A helical minibinder against the nucleoside triphosphatase NudI

The starting design is an 83-residue minibinder that lays two helices and a trailing loop against its target, the bacterial nucleoside triphosphatase NudI. All structures and effects on binding are computed, and none has been tested by experiment.

Target sequence: MRQRTIVCPLIQNDGAYLLCKMADDRGVFPGQWAISGGGVEPGERIEEALRREIREELGEQLLLTEITPWTFSDDIRTKTYADGRKEEIYMIYLIFDCVSANREVKINEEFQDYAWVKPEDLVHYDLNVATRKTLRLKGLL

Starting design: SDREREEALVVEDLALAKQIAVIQRQLKALEGSGQEGEIRRLKREVAPLYKQIFAVMAKERAYYDRQKALRKALGLPDNSGSN

The predicted pose of the binder on its target:
């Protein structure tokens, strides 16, 4: 079974959390809302991967004041390929508490939208299962 | 080493962002206050900090781009992006 390590920045600014809507044609959770994040590459350190993913997915204008390892979780996910073949992938999520100085986000092609969401409004978003678990662990759901 | 330089750039990046955040909180507190002179002074104060942090971030990006190119040259997968 293939394994992937995913770095996930849970980013807050002034009491609101950054969520991004997955593009309809991308990822495991098309069209759902998620915490941004991506895979650690072979030979890449975890903190480097996190900073690279933030810059690539959320833009260079989002300024971070804090990046702190918080927790981890794991899951076995089923990926279905276009030919109907299925693959189980062991996912390891490394989750970081992050604080930003601003709300300047420029999403890349992984996402179709983003929002800064106050905790009381999180229930109105169609969250993917990994994001829902993370927010529940944080006590925000 | 290149990694030690990257780590120092990150420390500087975060420190500059904290200074910017202080000034941005002051600017937010003055919204609608009519204190236009103080608002202009704070905007002048933060502008060079933005120039400094973007210069630091450009150096960080150069390091990450080099590392990505090295991984590609070694035949390692490029797995940035979604999950």

On the binder's first helix, L14, A17, K18, I20 and A21 cover a patch formed by target L63, L64, T65 and A101. The second helix also meets target L63, then runs along a charged target helix bearing E48, R51, R52 and R55. The binder's tail passes over target E41 and P42. Each trial makes one or two replacements in the best design so far, called the parent.

Trial 1. With R to P at position 3 and D to N at position 78, the binder is predicted to bind as before. Binder R3 lies against the like-charged target R45, and D78 in the tail is near target E41; neither new residue keeps a steady contact. Relief of repulsion may be offset by lost packing and the loss of the hydrogen bond from binder Y63 to target E48. The parent stays.

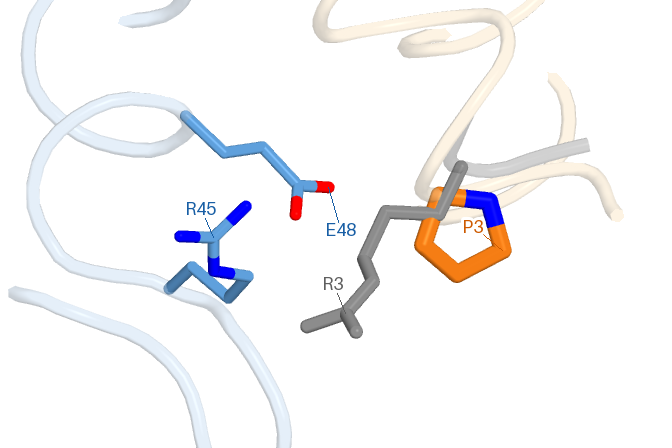
R to P at position 3, with the old side chain in gray, the new one in orange, and target R45 and E48 in blue. Here and below, any dashes link polar atoms that lie close in one sampled model; some don't hold up in repeat predictions, and the text doesn't count them.

Trial 2. Together, E to Y at position 60 and P to V at position 77 are harmful to predicted binding. In the parent, binder E60 forms a salt bridge with target R55, and binder P77 rests on target P42. Tyrosine cannot supply that charge, but the variant has no reliable modeled placement, and the cost cannot be assigned to either replacement. Neither is kept.

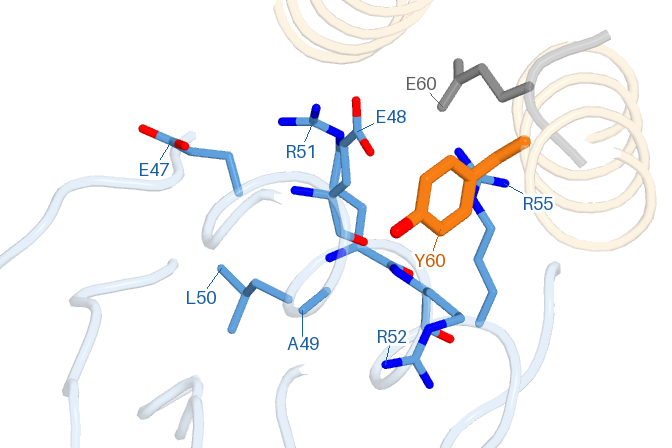
E to Y at position 60, laid onto the parent's pose, with target residues including E48, R51, R52 and R55.

Trial 3. For V to L at position 10, the computed verdict is an impaired binder. The valine, on the first helix, sits against target R51. Leucine branches farther from the backbone and may fit there less easily, although the variant's placement is too uncertain to show this. Valine stays.

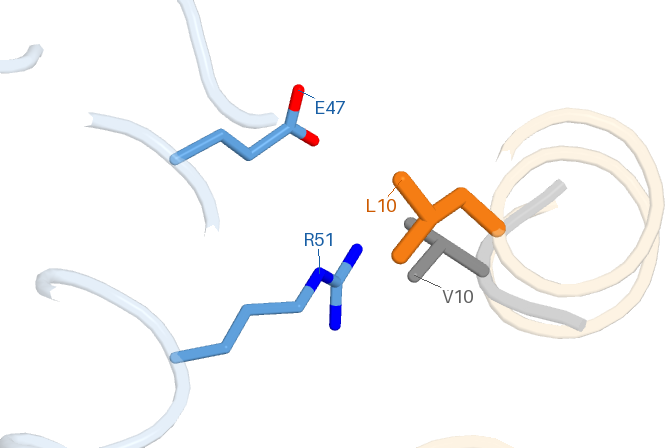
V to L at position 10, beside target E47 and R51.

Trial 4. With Q to L at position 24, predicted binding strength is far higher than the parent's. The glutamine, on the first helix, has no steady target contact, while leucine just reaches target A101 and N102. A nonpolar side chain may be easier to shield from water beside alanine than an amide is, but so light a contact hardly explains the size of the gain. Elsewhere, binder R61 settles against target R55 as binder E60 loses its salt bridge there. This variant becomes the parent.

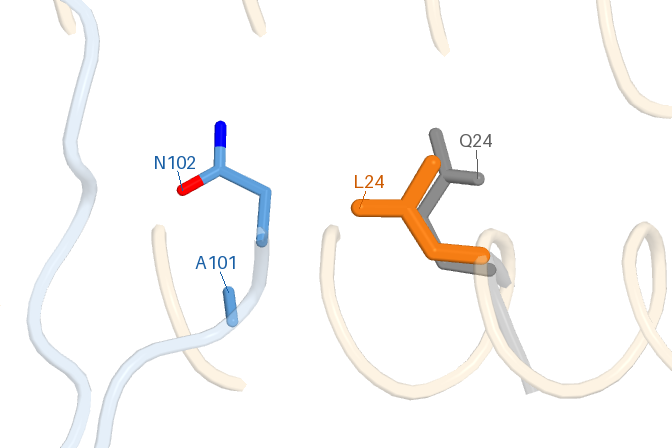
Q to L at position 24, beside target A101 and N102.

Trial 5. With L to H at position 24, the binder is expected to bind far less readily. Histidine exchanges leucine's light touch for a hydrogen bond to the backbone of target A101. Since glutamine also does poorly here, the site appears to prefer a nonpolar group, even over one that makes a hydrogen bond. Leucine is retained.

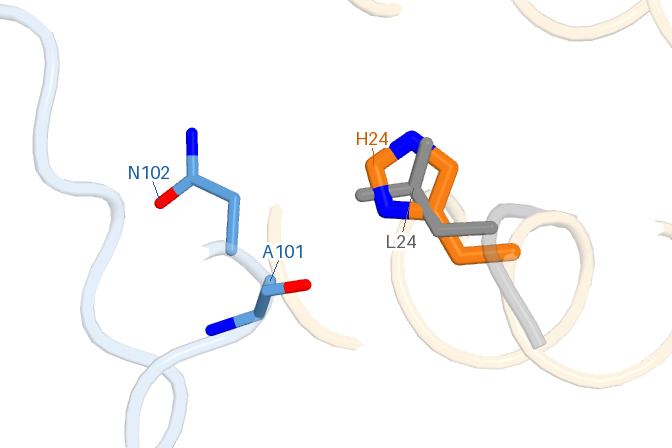
L to H at position 24, beside target A101 and N102.

Trial 6. The pairing of Y to Q at position 64 with D to S at position 78 is beneficial to modeled binding. On the second helix, tyrosine lies against target E48 and R51, whereas glutamine meets target R52 and hydrogen-bonds to target R55. Binder D65 gains a salt bridge to that same arginine. Serine makes no steady contact but removes a negative charge near target E41. Either replacement could account for the gain, and both pass into the new parent.

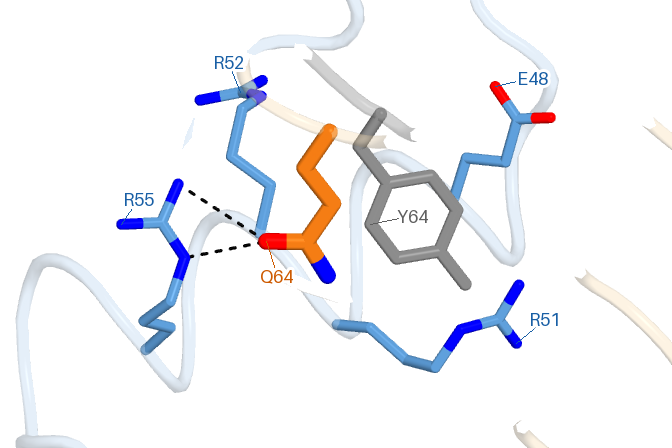
Y to Q at position 64, with target E48, R51, R52 and R55.

Trial 7. For I to T at position 20, the prediction is a poorer binder. Isoleucine, on the first helix, nestles against target L63, which threonine only grazes. The smaller, more polar side chain probably covers this leucine less well, and the replacement is dropped.

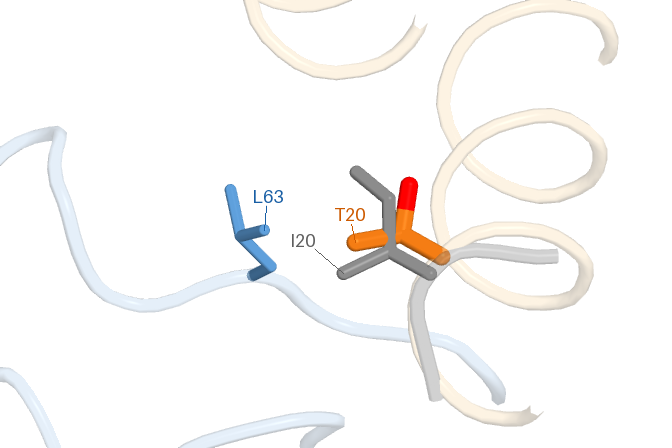
I to T at position 20, beside target L63.

Trial 8. With K to R at position 28, computed binding strength is far lower than the parent's. The lysine, on the first helix, makes only marginal contact with target D14 in this parent, and the arginine variant cannot be placed with confidence. Charge is conserved, and the contacts do not explain the loss. Lysine stays.

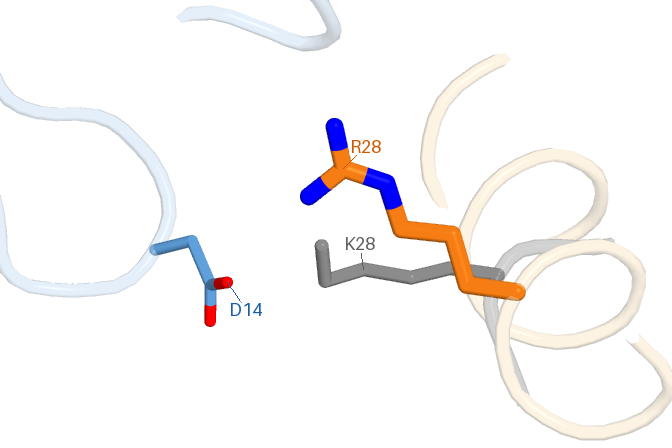
K to R at position 28, laid onto the parent's pose, with target D14.

Trial 9. With M to K at position 57, the binder is predicted to bind more readily. Methionine, on the second helix, touches target E60 and L63; lysine keeps only the contact with the glutamate. A positive charge plausibly suits that acidic neighbor, though no salt bridge between them appears. Binder A17 now meets target L63 as binder I53 leaves it, and binder R3 gains a salt bridge to target E48. This variant becomes the parent.

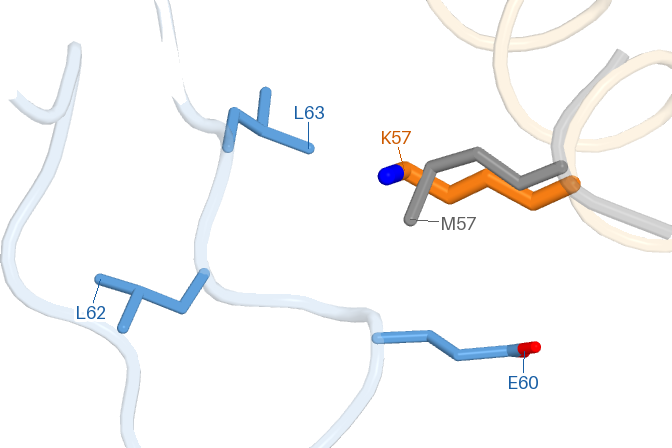
M to K at position 57, with target E60, L62 and L63.

Trial 10. The replacement of V to Q at position 10 is inconsequential for predicted binding. Glutamine preserves the packing against target R51 and adds a hydrogen bond, but binder E6 loses its salt bridge to that arginine, perhaps an even exchange. Leucine's earlier cost may thus reflect shape or lack of polarity more than length. The parent is unchanged.

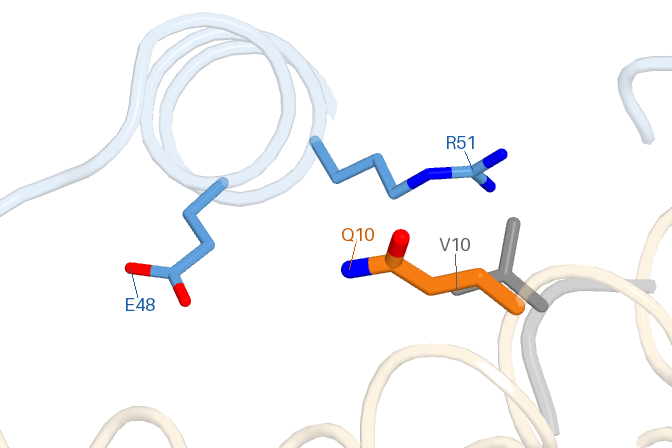
V to Q at position 10, beside target E48 and R51.

Trial 11. For P to Y at position 77, the modeled verdict is an equivalent binder. Proline rests on target P42, while tyrosine only brushes target E41 and P42, and binder N79 loses its backbone hydrogen bond to target E41. These tail contacts may matter little, or a new salt bridge from binder R71 to target E41 may compensate. Proline stays.

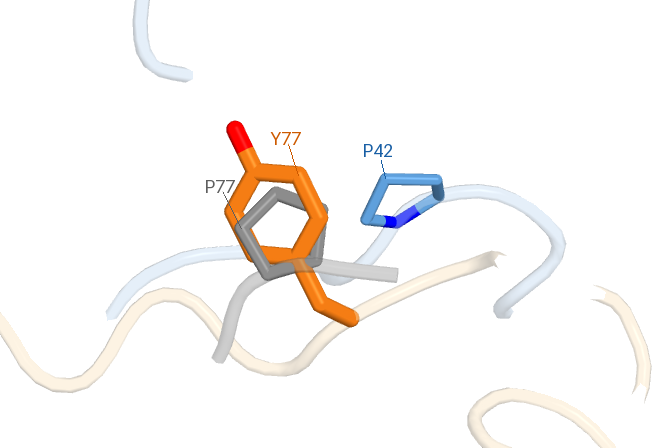
P to Y at position 77, beside target P42.

Trial 12. With K to S at position 18 and I to G at position 20, expected binding strength falls below the parent's. Serine maintains lysine's contact with target T65, but glycine has no side chain to offer target L63, and binder A17 loses touch with target T65. The threonine result points to position 20 as the likelier cause, although this trial cannot separate the two. Neither is carried forward.

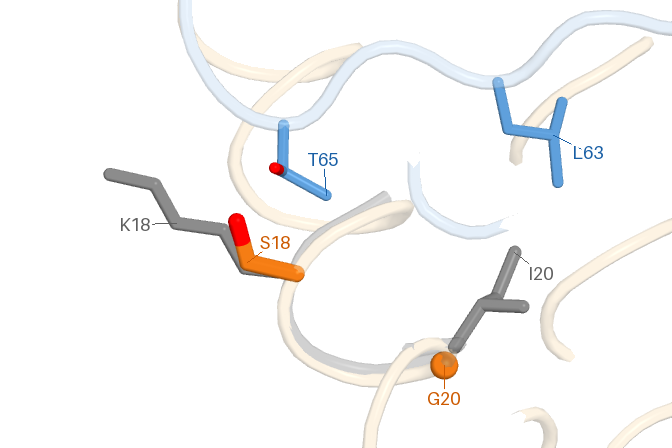
K to S at position 18 and I to G at position 20, with target L63 and T65.

Trial 13. With G to S at position 81 and S to W at position 82, the binder is computed to bind about as readily as before. Position 81 loses a faint contact with target E110. Tryptophan trades a backbone hydrogen bond to target R4 for packing against target R4, V28 and K79. Added surface at a chain end may bring little if it requires ordering a mobile tail. The parent stands.

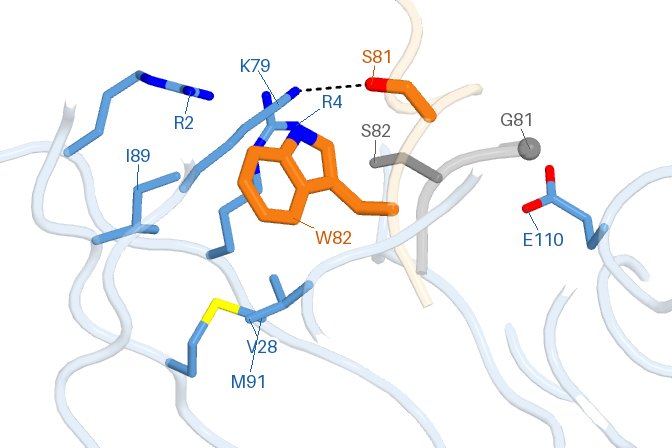
G to S at position 81 and S to W at position 82, with target residues including R4, V28, K79 and E110.

Trial 14. For predicted binding, I to Y at position 20 is harmful. Tyrosine still lies against target L63, but the surrounding packing shifts: binder A17 leaves that leucine, while binder I53 and F54 meet it. Taken with threonine and glycine, this suggests a site suited to a medium-sized aliphatic side chain. Isoleucine is retained.

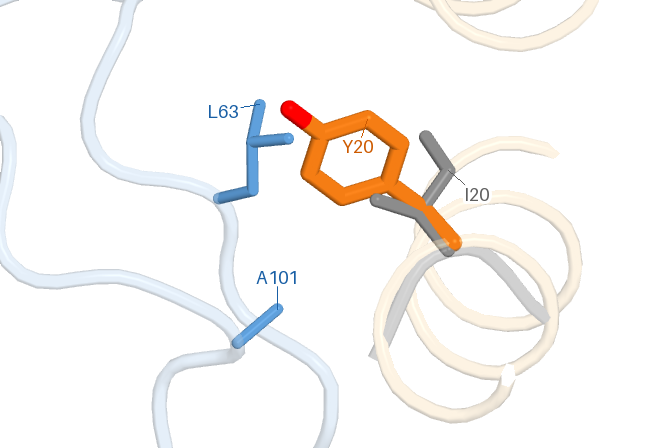
I to Y at position 20, with target L63 and A101.

Trial 15. For S to Y at position 80, the prediction is a comparable binder. Serine skims target E41, and tyrosine instead skims target R4. The ring finds no substantial packing, which may be why it adds nothing to the tail. Serine stays.

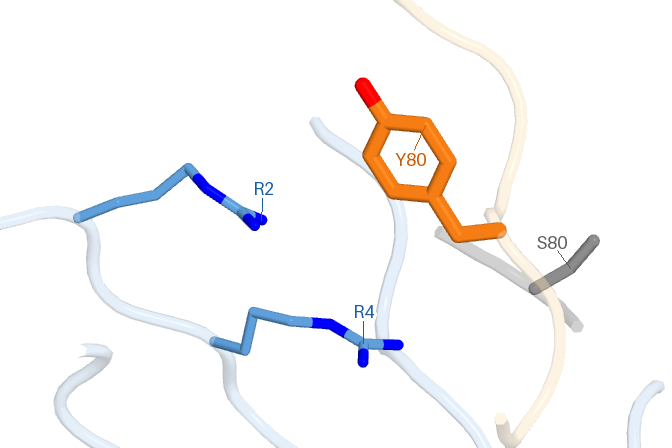
S to Y at position 80, with the parent laid onto the new pose beside target R2 and R4.

Trial 16. With R to Y at position 61 and N to M at position 79, modeled binding strength is about level with the parent's. Tyrosine keeps arginine's packing against target R55 and E60 but gives up the salt bridge to the latter. In the tail, methionine loses the backbone hydrogen bond to target E41. Neither polar interaction appears essential, and the parent is kept.

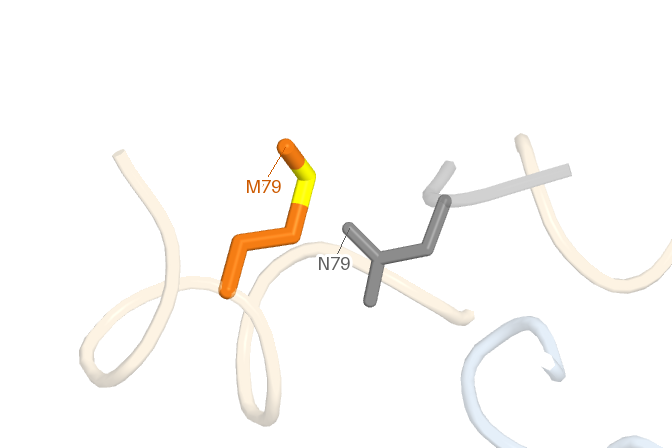
N to M at position 79, with the parent laid onto the new pose and no target residue near enough to draw.

Trial 17. With Q to D at position 64, the binder is expected to bind much as before. Aspartate turns the hydrogen bond to target R55 into a salt bridge and loses contact with target R52. Meanwhile, the salt bridges from binder D65 to target R55 and from binder E6 to target R51 disappear. The new charge pair seems merely to displace an existing one, and glutamine stays.

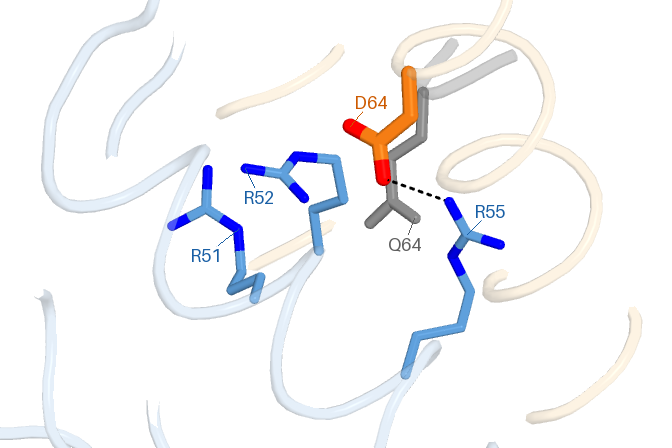
Q to D at position 64, with target R51, R52 and R55.

Trial 18. For computed binding, K to T at position 18 is of little consequence. Lysine leans on target T65, whereas threonine scarcely reaches it. Neither the long side chain nor its charge seems necessary, which supports glycine as the source of the loss in trial 12. The parent is unchanged.

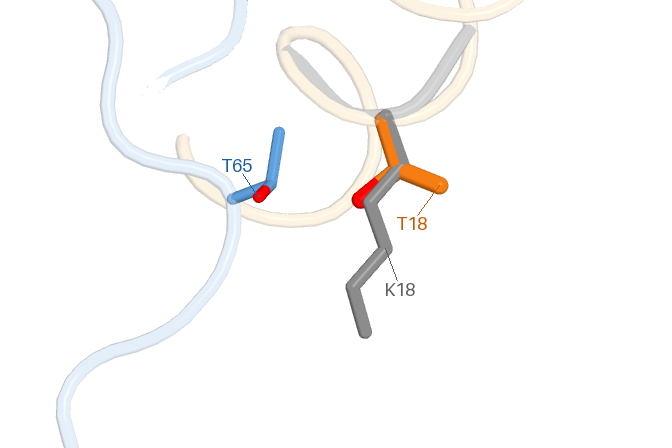
K to T at position 18, beside target T65.

Trial 19. For F to V at position 54, the predicted verdict is an equivalent binder. Phenylalanine, on the second helix, lies across target E60 and Q61, while valine makes no lasting contact. An aromatic ring probably gains little against these polar loop residues. The parent stays.

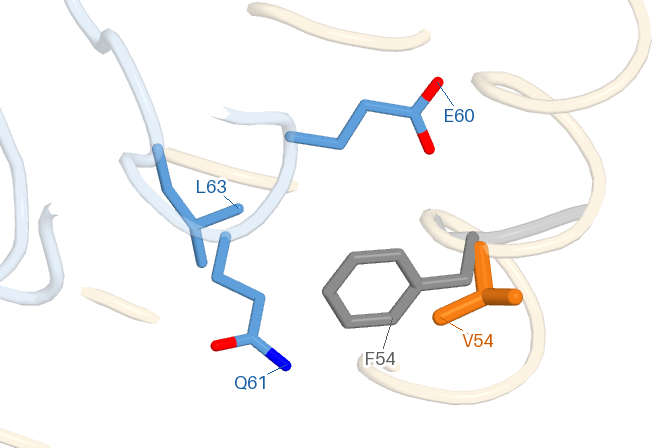
F to V at position 54, with target E60, Q61 and L63.

The best design overall is that of trial 9, which is predicted to bind far better than the start and has a confidently modeled interface. It carries Q to L at position 24, M to K at position 57, Y to Q at position 64 and D to S at position 78.

Final design: SDREREEALVVEDLALAKQIAVILRQLKALEGSGQEGEIRRLKREVAPLYKQIFAVKAKERAYQDRQKALRKALGLPSNSGSN

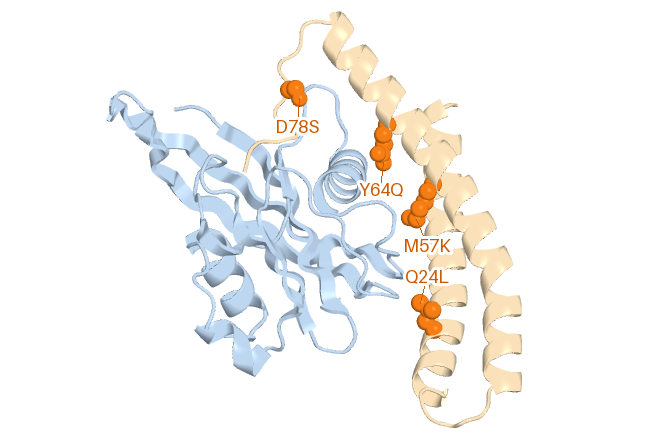
The whole final complex, with the target in pale blue, the binder in pale orange, and side chains that differ from the start as orange spheres.

Against NudI, the predictions favor aliphatic side chains on the first helix: isoleucine at position 20 against target L63, and leucine at position 24 beside target A101. Binder L14, A17, A21 and Y50 surround the same patch, though their roles are untested. The predictions disfavor threonine, tyrosine and probably glycine at position 20, and glutamine or histidine at position 24. Even conservative replacements need care, since position 28 strongly prefers lysine to arginine, and position 10 accepts valine or glutamine but fares worse with leucine.

On the second helix, the predictions favor polar partners for the target's charges: lysine at position 57 beside target E60, and glutamine or aspartate at position 64 facing target R55, both tried only alongside serine at position 78. Binder E60 is prudently retained, as its one replacement belongs to a harmful pair. Positions 18, 54 and 61 appear more tolerant, and aromatic residues added to the tail bring no predicted gain in binding.